Engineer: The target is a sterol-binding protein from Nitrospirillum, possibly one domain of it: MVSVEDFIESVVGKLKTAIAAKPAPAKSLKIKIKDVGVVLANAATVEAQEGAADTVITVSRSDFENLASGKLNPQMAYLQGKIKIEGDPAAALQWLPFIQGKVS

The starting nanobody, with both chains numbered sequentially, is: QVQLQESGGGLVQAGGSLRLSCAASGSSLDNYIFGWYRQAPGKEREQVAGILGGSLTYYADSVKGRFTISRDNDTVYLQMNSLKPEDTAVYYCAAEDKYSPGEVGEFDYWGQGTQVTVSS

Backbone model:
């Protein structure tokens, strides 16, 4: 298990790589990973920092890892209370391929 | 806000069936995910089913194929078939505002519970 700092840096790095490969969704995203940190993403930047975003997802570290690897279906996670979404769930779903690294 | 009231629990023989009902009251019920949880003595409460929009459903592996969640207007149902003694528990109707900010975990709104007892 990697440190909290290494985990957040990995998430930021993967999102930066994905945005470089394919234009980001129009609506910005904040990912709050419980007990780990916050990732803020838009078309221009990805930063490990708090800030305003059009869509906010809250999730545990383990459920985020399972979503990113494809082991957890996002609709099933939503029905189980494993993710909380503030804003438009459809906009959040547009970011899923970027989180999974499946944009090229 | 939503208020939830369960009914339909009782004693049933193994292999039997029960249908639980959950009367929901409140505004904007279509904004809610509804679910059924259960808690057996000495065990942690677990979600057995969930429903959104009348058609998108979730089932725990332990009940898949035997239980069916459904919604008709203000009432959420749990049809329980092929009941086993292991299904003995207090069953809770629960609801979650799908646009609610908050912490991940169990749903926010709960009924009082209805006892289901499955005898061998």
């Amino acid at each position: 298990m990697v440190s909290v700092e290494d985990f957040i840096e990995s998430v930021v790095g993967k999102l930066k790589t994905a945005i470089a490969a394919k234009p980001a969704p129009a609506k910005s995203l904040k990912i709050k990973i419980k007990d780990v940190g916050v990732v803020l993403a838009n078309a221009a930047t990805v930063e490990a920092q708090e800030g305003a975003a059009d869509t906010v997802i809250t999730v545990s570290r383990s459920d985020f890892e399972n979503l990113a690897s494809g082991k957890l279906n996002p609709q099933m996670a939503y029905l189980q209370g494993k993710i909380k979404i503030e804003g438009d769930p459809a906009a959040a779903l547009q970011w899923l391929p970027f989180i999974q690294g499946k944009v090229s | 806000q939503v208020q939830l009231q369960e009914s339909g629990g009782g004693l049933v023989q193994a292999g039997g069936s029960l249908r639980l009902s959950c009367a929901a009251s409140g505004s904007s019920l279509d904004n809610y995910i509804f679910g059924w949880y259960r808690q057996a003595p000495g065990k942690e409460r677990e979600q057995v089913a969930g429903i959104l929009g009348g058609s998108l459903t979730y089932y725990a592996d332990s009940v898949k194929g035997r239980f069916t969640i459904s919604r008709d207007n203000d009432t959420v149902y749990l049809q329980m078939n092929s009941l086993k003694p292991e299904d003995t528990a207090v069953y809770y109707c629960a609801a979650e505002d799908k646009y609610s900010p908050g912490e991940v975990g169990e749903f926010d709104y709960w009924g009082q519970g209805t006892q289901v007892t499955v005898s061998s």

Analyst: All structures and outcomes here come from prediction, with no binding measured experimentally.

Engineer: What do L52I in the binder's CDR2 and F107Y in CDR3 do?

Analyst: The modelled interaction gets much weaker. In the starting design, our template, Leu52 rests against the target's Tyr78, and Phe107 against its Leu79. The variant cannot be placed reliably, so neither the shifted branch nor the added hydroxyl can be singled out.

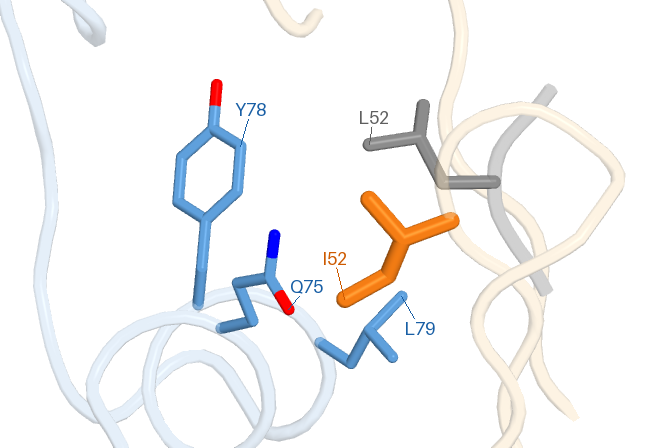
L52I overlaid on the template's pose near target Gln75, Tyr78 and Leu79, with the old side chain gray, the new one orange and target residues blue. Throughout, dashed lines are the polar contacts of just the one model drawn; the text follows the consensus of the predictions, so the two can differ.

Engineer: How about K98R, Y99R and G102H in CDR3?

Analyst: They come out far behind in the prediction. The template's Lys98 lies against target Tyr78 and hydrogen-bonds to it through the backbone, Tyr99 meets target Pro89, and Gly102 grazes the surface. Arginines may suit those rings poorly, but the variant's position is too uncertain to tell.

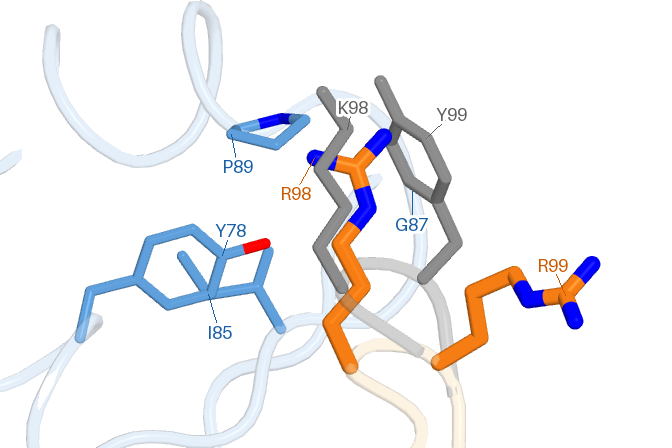
K98R and Y99R with target Tyr78, Ile85, Gly87 and Pro89.

Engineer: And E96N, D97Y and K98P, in the same loop?

Analyst: The modelled interface improves, making this the new template. Asn96 trades a salt bridge to target Lys84 for a hydrogen bond. Position 97, previously without a steady contact, gains a backbone hydrogen bond to Lys84. Pro98 still touches target Tyr78, but its backbone now bonds to that of target Ile85.

Binder Tyr99 also reaches Tyr78, and Val104 adds target Val59 and Lys84. Proline may brace the loop against the target's strand, though the credit belongs to the swaps as a group.

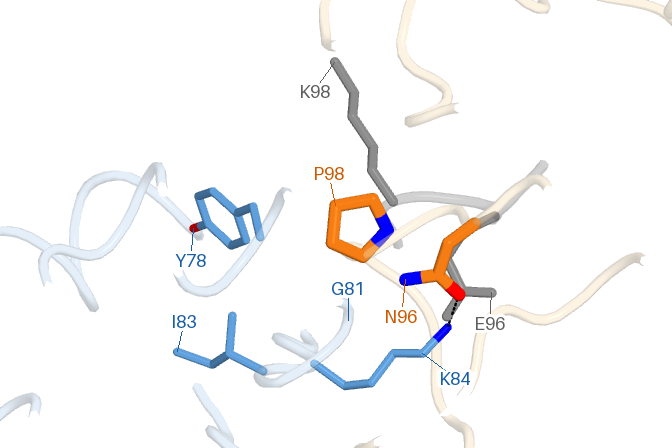
K98P and E96N with target Tyr78, Gly81, Ile83 and Lys84.

Engineer: What follows from N96D, P98A and V104P in CDR3?

Analyst: They are expected to hurt badly, and no dependable pose emerges. They alter the binder's links to target Lys84 and Ile85, along with Val104, which nestles among target Thr58, Val59, Lys82, Ile83 and Lys84. Removing one proline and adding another could reshape the loop.

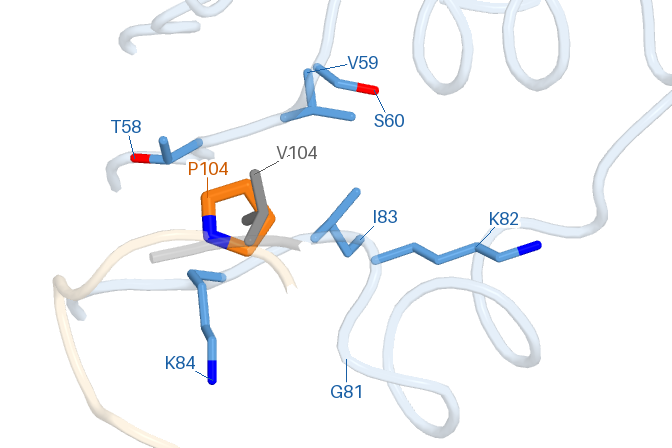
V104P with target Thr58, Val59, Ser60 and Gly81 through Lys84.

Engineer: Take Y58M in CDR2, with Y99V and F107M in CDR3.

Analyst: That set underperforms severely in silico. The template's Tyr58 covers target Met76, Leu79 and Gln80, Tyr99 spans Tyr78 and Pro89, and Phe107 lies over Leu79, Gln80 and Gly81. The replacements stay hydrophobic but lack broad, rigid rings, which may be why the complex becomes uncertain.

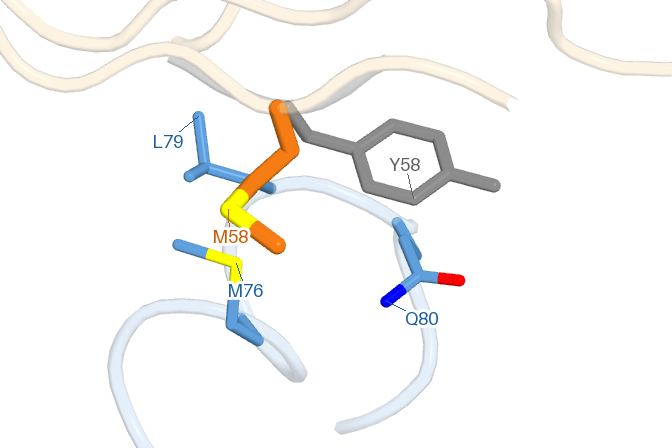
Y58M superimposed on the template's pose beside target Met76, Leu79 and Gln80.

Engineer: How do L52V in CDR2 and F107K in CDR3 fare?

Analyst: The modelled interface deteriorates sharply, leaving no trustworthy arrangement. In this template Leu52 only brushes target Leu79, whereas Phe107 sits firmly against it. A charge in place of that ring is the likelier problem, although this round doesn't separate them.

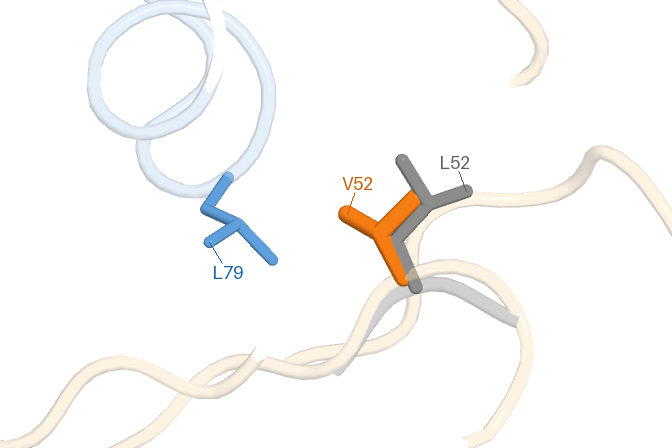
L52V overlaid on the template's pose beside target Leu79.

Engineer: What about Y99I alone, in CDR3?

Analyst: It falls far behind in the prediction. Ile99 keeps the contact with target Pro89 but loses Tyr78. Tyrosine's longer, flat side chain seems able to bridge the two, while a compact branched one falls short. The valine and arginine tried here also lack that ring.

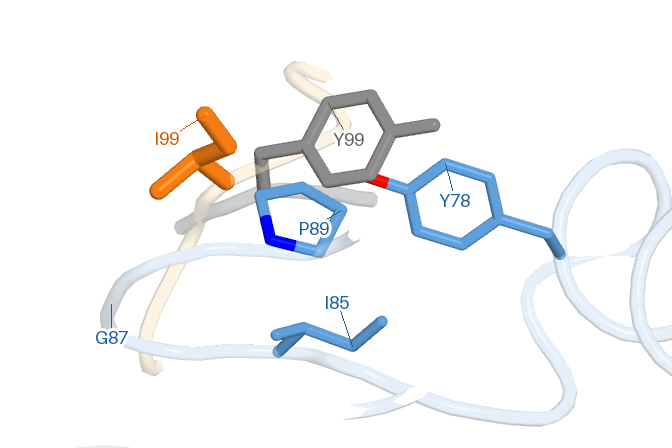
Y99I with target Tyr78, Ile85, Gly87 and Pro89.

Engineer: And CDR3's F107Y by itself?

Analyst: The modelled interaction gets far weaker. Tyr107 gains a hydrogen bond to target Leu79's backbone and still touches Leu79 and Gly81, but leaves Gln80. Accommodating the hydroxyl may shift the ring or cost too much in shed water, so an added hydrogen bond need not pay. This swap could be enough to explain the first round.

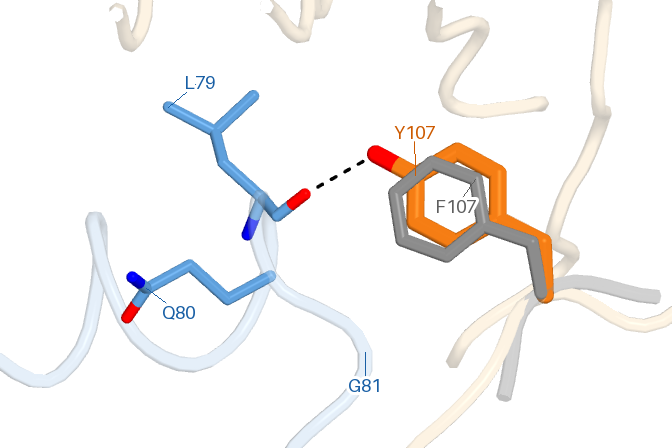
F107Y with target Leu79, Gln80 and Gly81.

Engineer: What happens with I33V in CDR1 and S55D in CDR2?

Analyst: The pair outperforms the template in silico and replaces it. The smaller Val33 keeps target Leu79 and lets go of Tyr78. Position 55 has no lasting contact as serine or aspartate. Elsewhere, binder Ser100 gains a backbone hydrogen bond to target Ile85's backbone. Perhaps trimming residue 33 lets CDR3 settle, but a contribution from Asp55 remains possible.

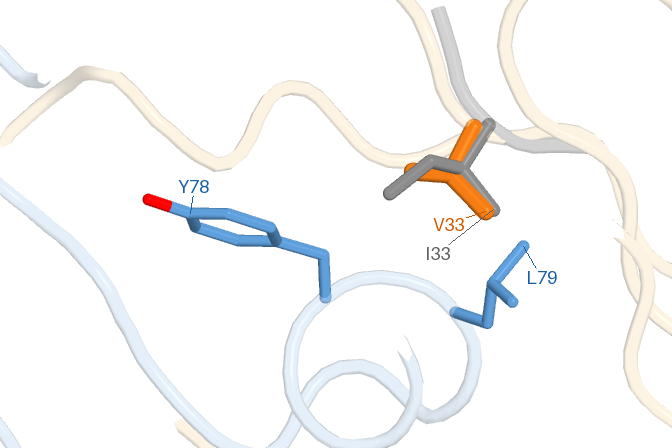
I33V with target Tyr78 and Leu79.

Engineer: Consider G50W in CDR2, with P101F and D108L in CDR3.

Analyst: They are expected to hurt a great deal, with no credible docking left. The template's Gly50 just skims target Leu79, Pro101 rests on target Glu86, and Asp108 forms a salt bridge with target Lys84. Tryptophan may not fit, phenylalanine frees a constrained backbone, and leucine cannot pair with a charge. Any of these could matter.

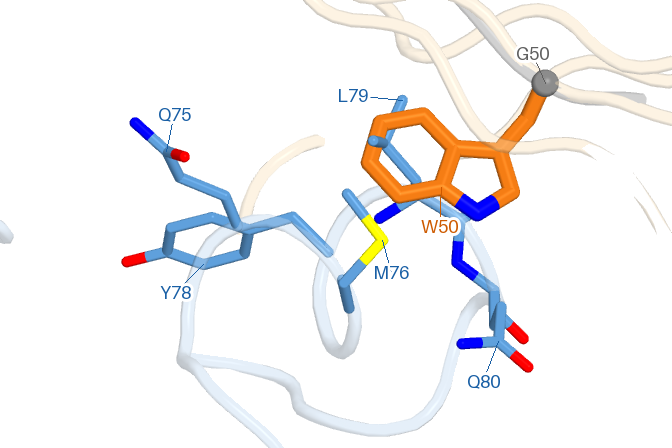
G50W superimposed on the template's pose near target Gln75, Met76, Tyr78, Leu79 and Gln80.

Engineer: Where do Y58V in CDR2 and V104Y in CDR3 land?

Analyst: Well behind the template in the prediction. Valine offers less surface than binder Tyr58 spreads over target Met76, Leu79 and Gln80, while tyrosine may overfill Val104's niche by target Thr58 and Ile83. Both explanations are tentative, since the variant's placement is unresolved.

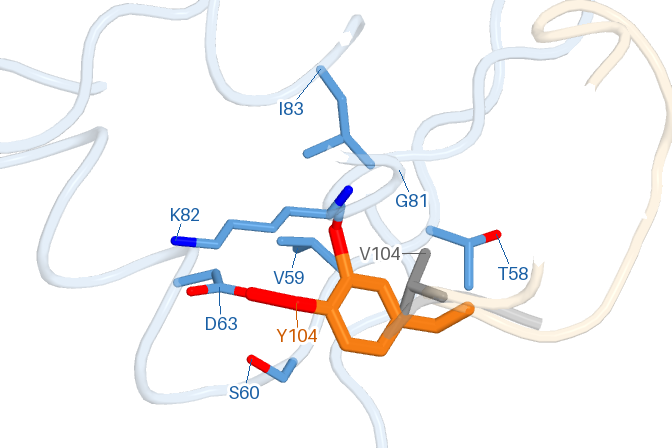
V104Y with target Thr58, Val59, Ser60, Asp63, Gly81, Lys82 and Ile83.

Engineer: How about Y58K in CDR2 and Y97D in CDR3?

Analyst: The modelled interaction weakens drastically, and the pose is in doubt. Lys58 would bring a charge toward the target's hydrophobic Met76 and Leu79. Position 97 returns to aspartate, which lacked Tyr97's backbone bond to target Lys84 in the starting design. Either change could be responsible.

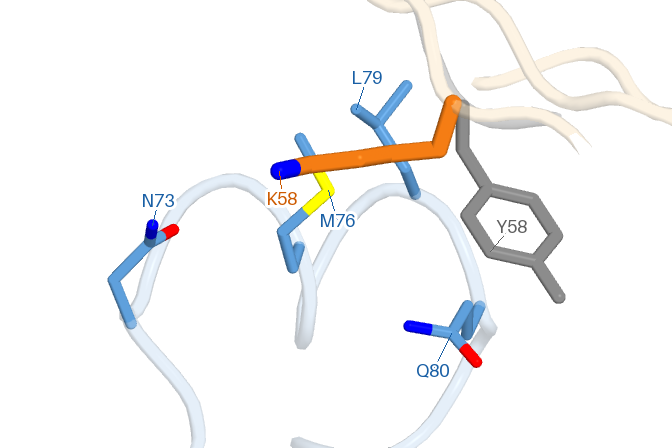
Y58K overlaid on the template's pose near target Asn73, Met76, Leu79 and Gln80.

Engineer: What do G102Y and G105M do in CDR3?

Analyst: They underperform heavily in silico, without a convincing complex. The template's Gly102 lightly touches target Thr58 and Lys84, and Gly105 bonds backbone to backbone with target Gly81. Side chains here could crowd that close approach or disfavor bends that glycine makes easily.

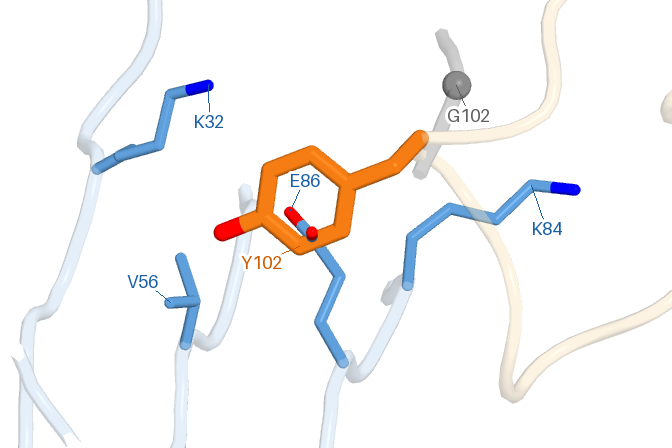
G102Y superimposed on the template's pose near target Lys32, Val56, Lys84 and Glu86.

Engineer: And V33I in CDR1 with N96L in CDR3?

Analyst: The modelled interface deteriorates greatly, and the binder's position becomes unclear. Residue 33, beside target Leu79, regains an isoleucine that earlier templates accommodated. That points tentatively to Leu96, whose side chain cannot offer target Lys84 the polar partner that asparagine or glutamate does.

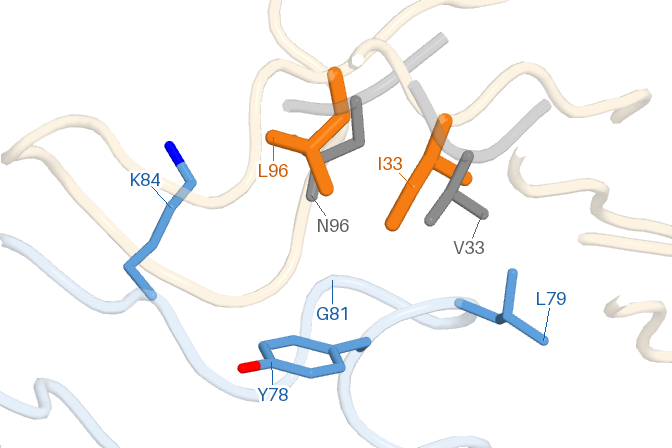
V33I and N96L with target Tyr78, Leu79, Gly81 and Lys84.

Engineer: What does S100G in CDR3 do?

Analyst: The modelled interaction gets stronger, and this becomes the template. Gly100 keeps serine's backbone hydrogen bond with target Ile85, so the contacts don't explain the gain. Glycine may ease the loop's geometry just before binder Pro101.

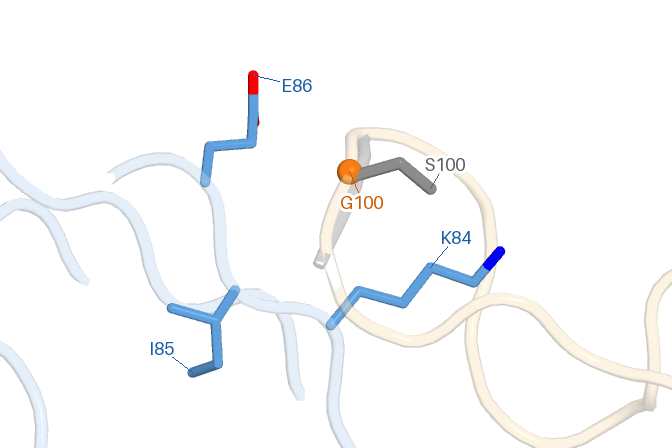
S100G with target Lys84, Ile85 and Glu86.

Engineer: What about L56T in CDR2 and G105L in CDR3?

Analyst: They come out far behind in the prediction, with no reliable fit. The template's Leu56 leans on target Gln75 and Leu79, which a shorter, more polar threonine might cover poorly. Leucine at 105 could obstruct the backbone bond to target Gly81. Their effects can't be separated.

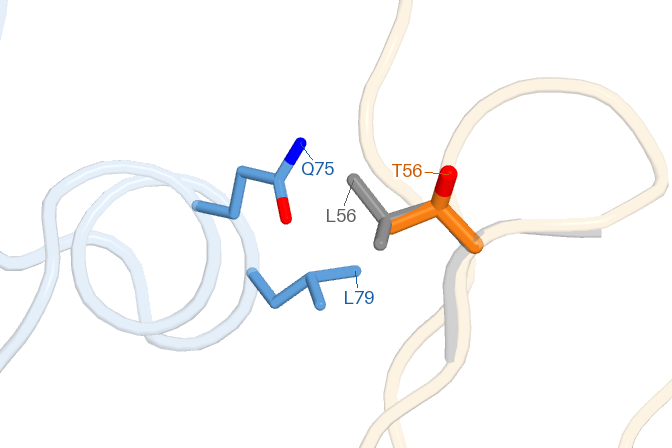
L56T overlaid on the template's pose beside target Gln75 and Leu79.

Engineer: Which design is best overall?

Analyst: The one carrying I33V, S55D, E96N, D97Y, K98P and S100G. It comes out far ahead of the start in the prediction, with a confidently modelled interface: QVQLQESGGGLVQAGGSLRLSCAASGSSLDNYVFGWYRQAPGKEREQVAGILGGDLTYYADSVKGRFTISRDNDTVYLQMNSLKPEDTAVYYCAANYPYGPGEVGEFDYWGQGTQVTVSS

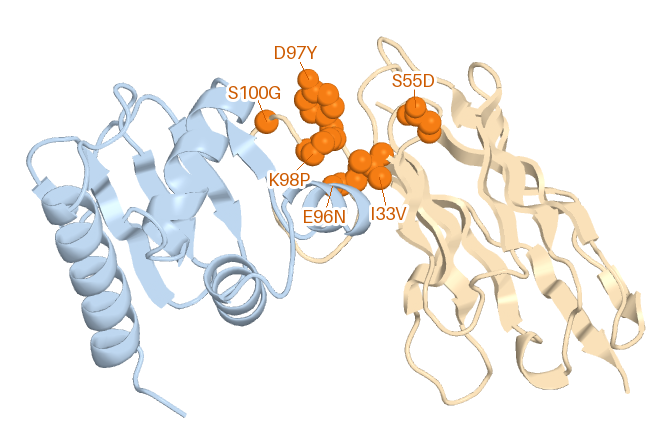
The whole final complex, with the target pale blue, the binder pale orange and side chains that differ from the start as orange spheres.

Engineer: So what does this target want from a binder?

Analyst: The predictions favor hydrophobic cover over the target's helical patch from Gln75 to Gln80. Binder Val33, Leu56 and Tyr58 surround Leu79, while framework Gln47 hydrogen-bonds to its backbone. Single swaps give the clearest support to tyrosine at binder position 99, bridging target Tyr78 and Pro89, and to phenylalanine at 107, against target Gln80 and Gly81.

They also favor a CDR3 whose backbone follows the target's strand and adjoining loop. Binder Tyr97 bonds to Lys84, Pro98 and Gly100 to Ile85, and Gly105 to Gly81. Binder Pro101 rests on Glu86, compact Val104 fills its niche, and acidic Asp108 pairs with Lys84. A polar residue at 96 also looks preferable, though Asn96 has no steady contact in the final model.

Avoid isoleucine at binder position 99 and tyrosine at 107. With less certainty, because those swaps come in groups, the predictions also discourage losing the ring at 58, putting charges beside the target's Leu79, and adding bulk at binder positions 50, 102, 104 or 105.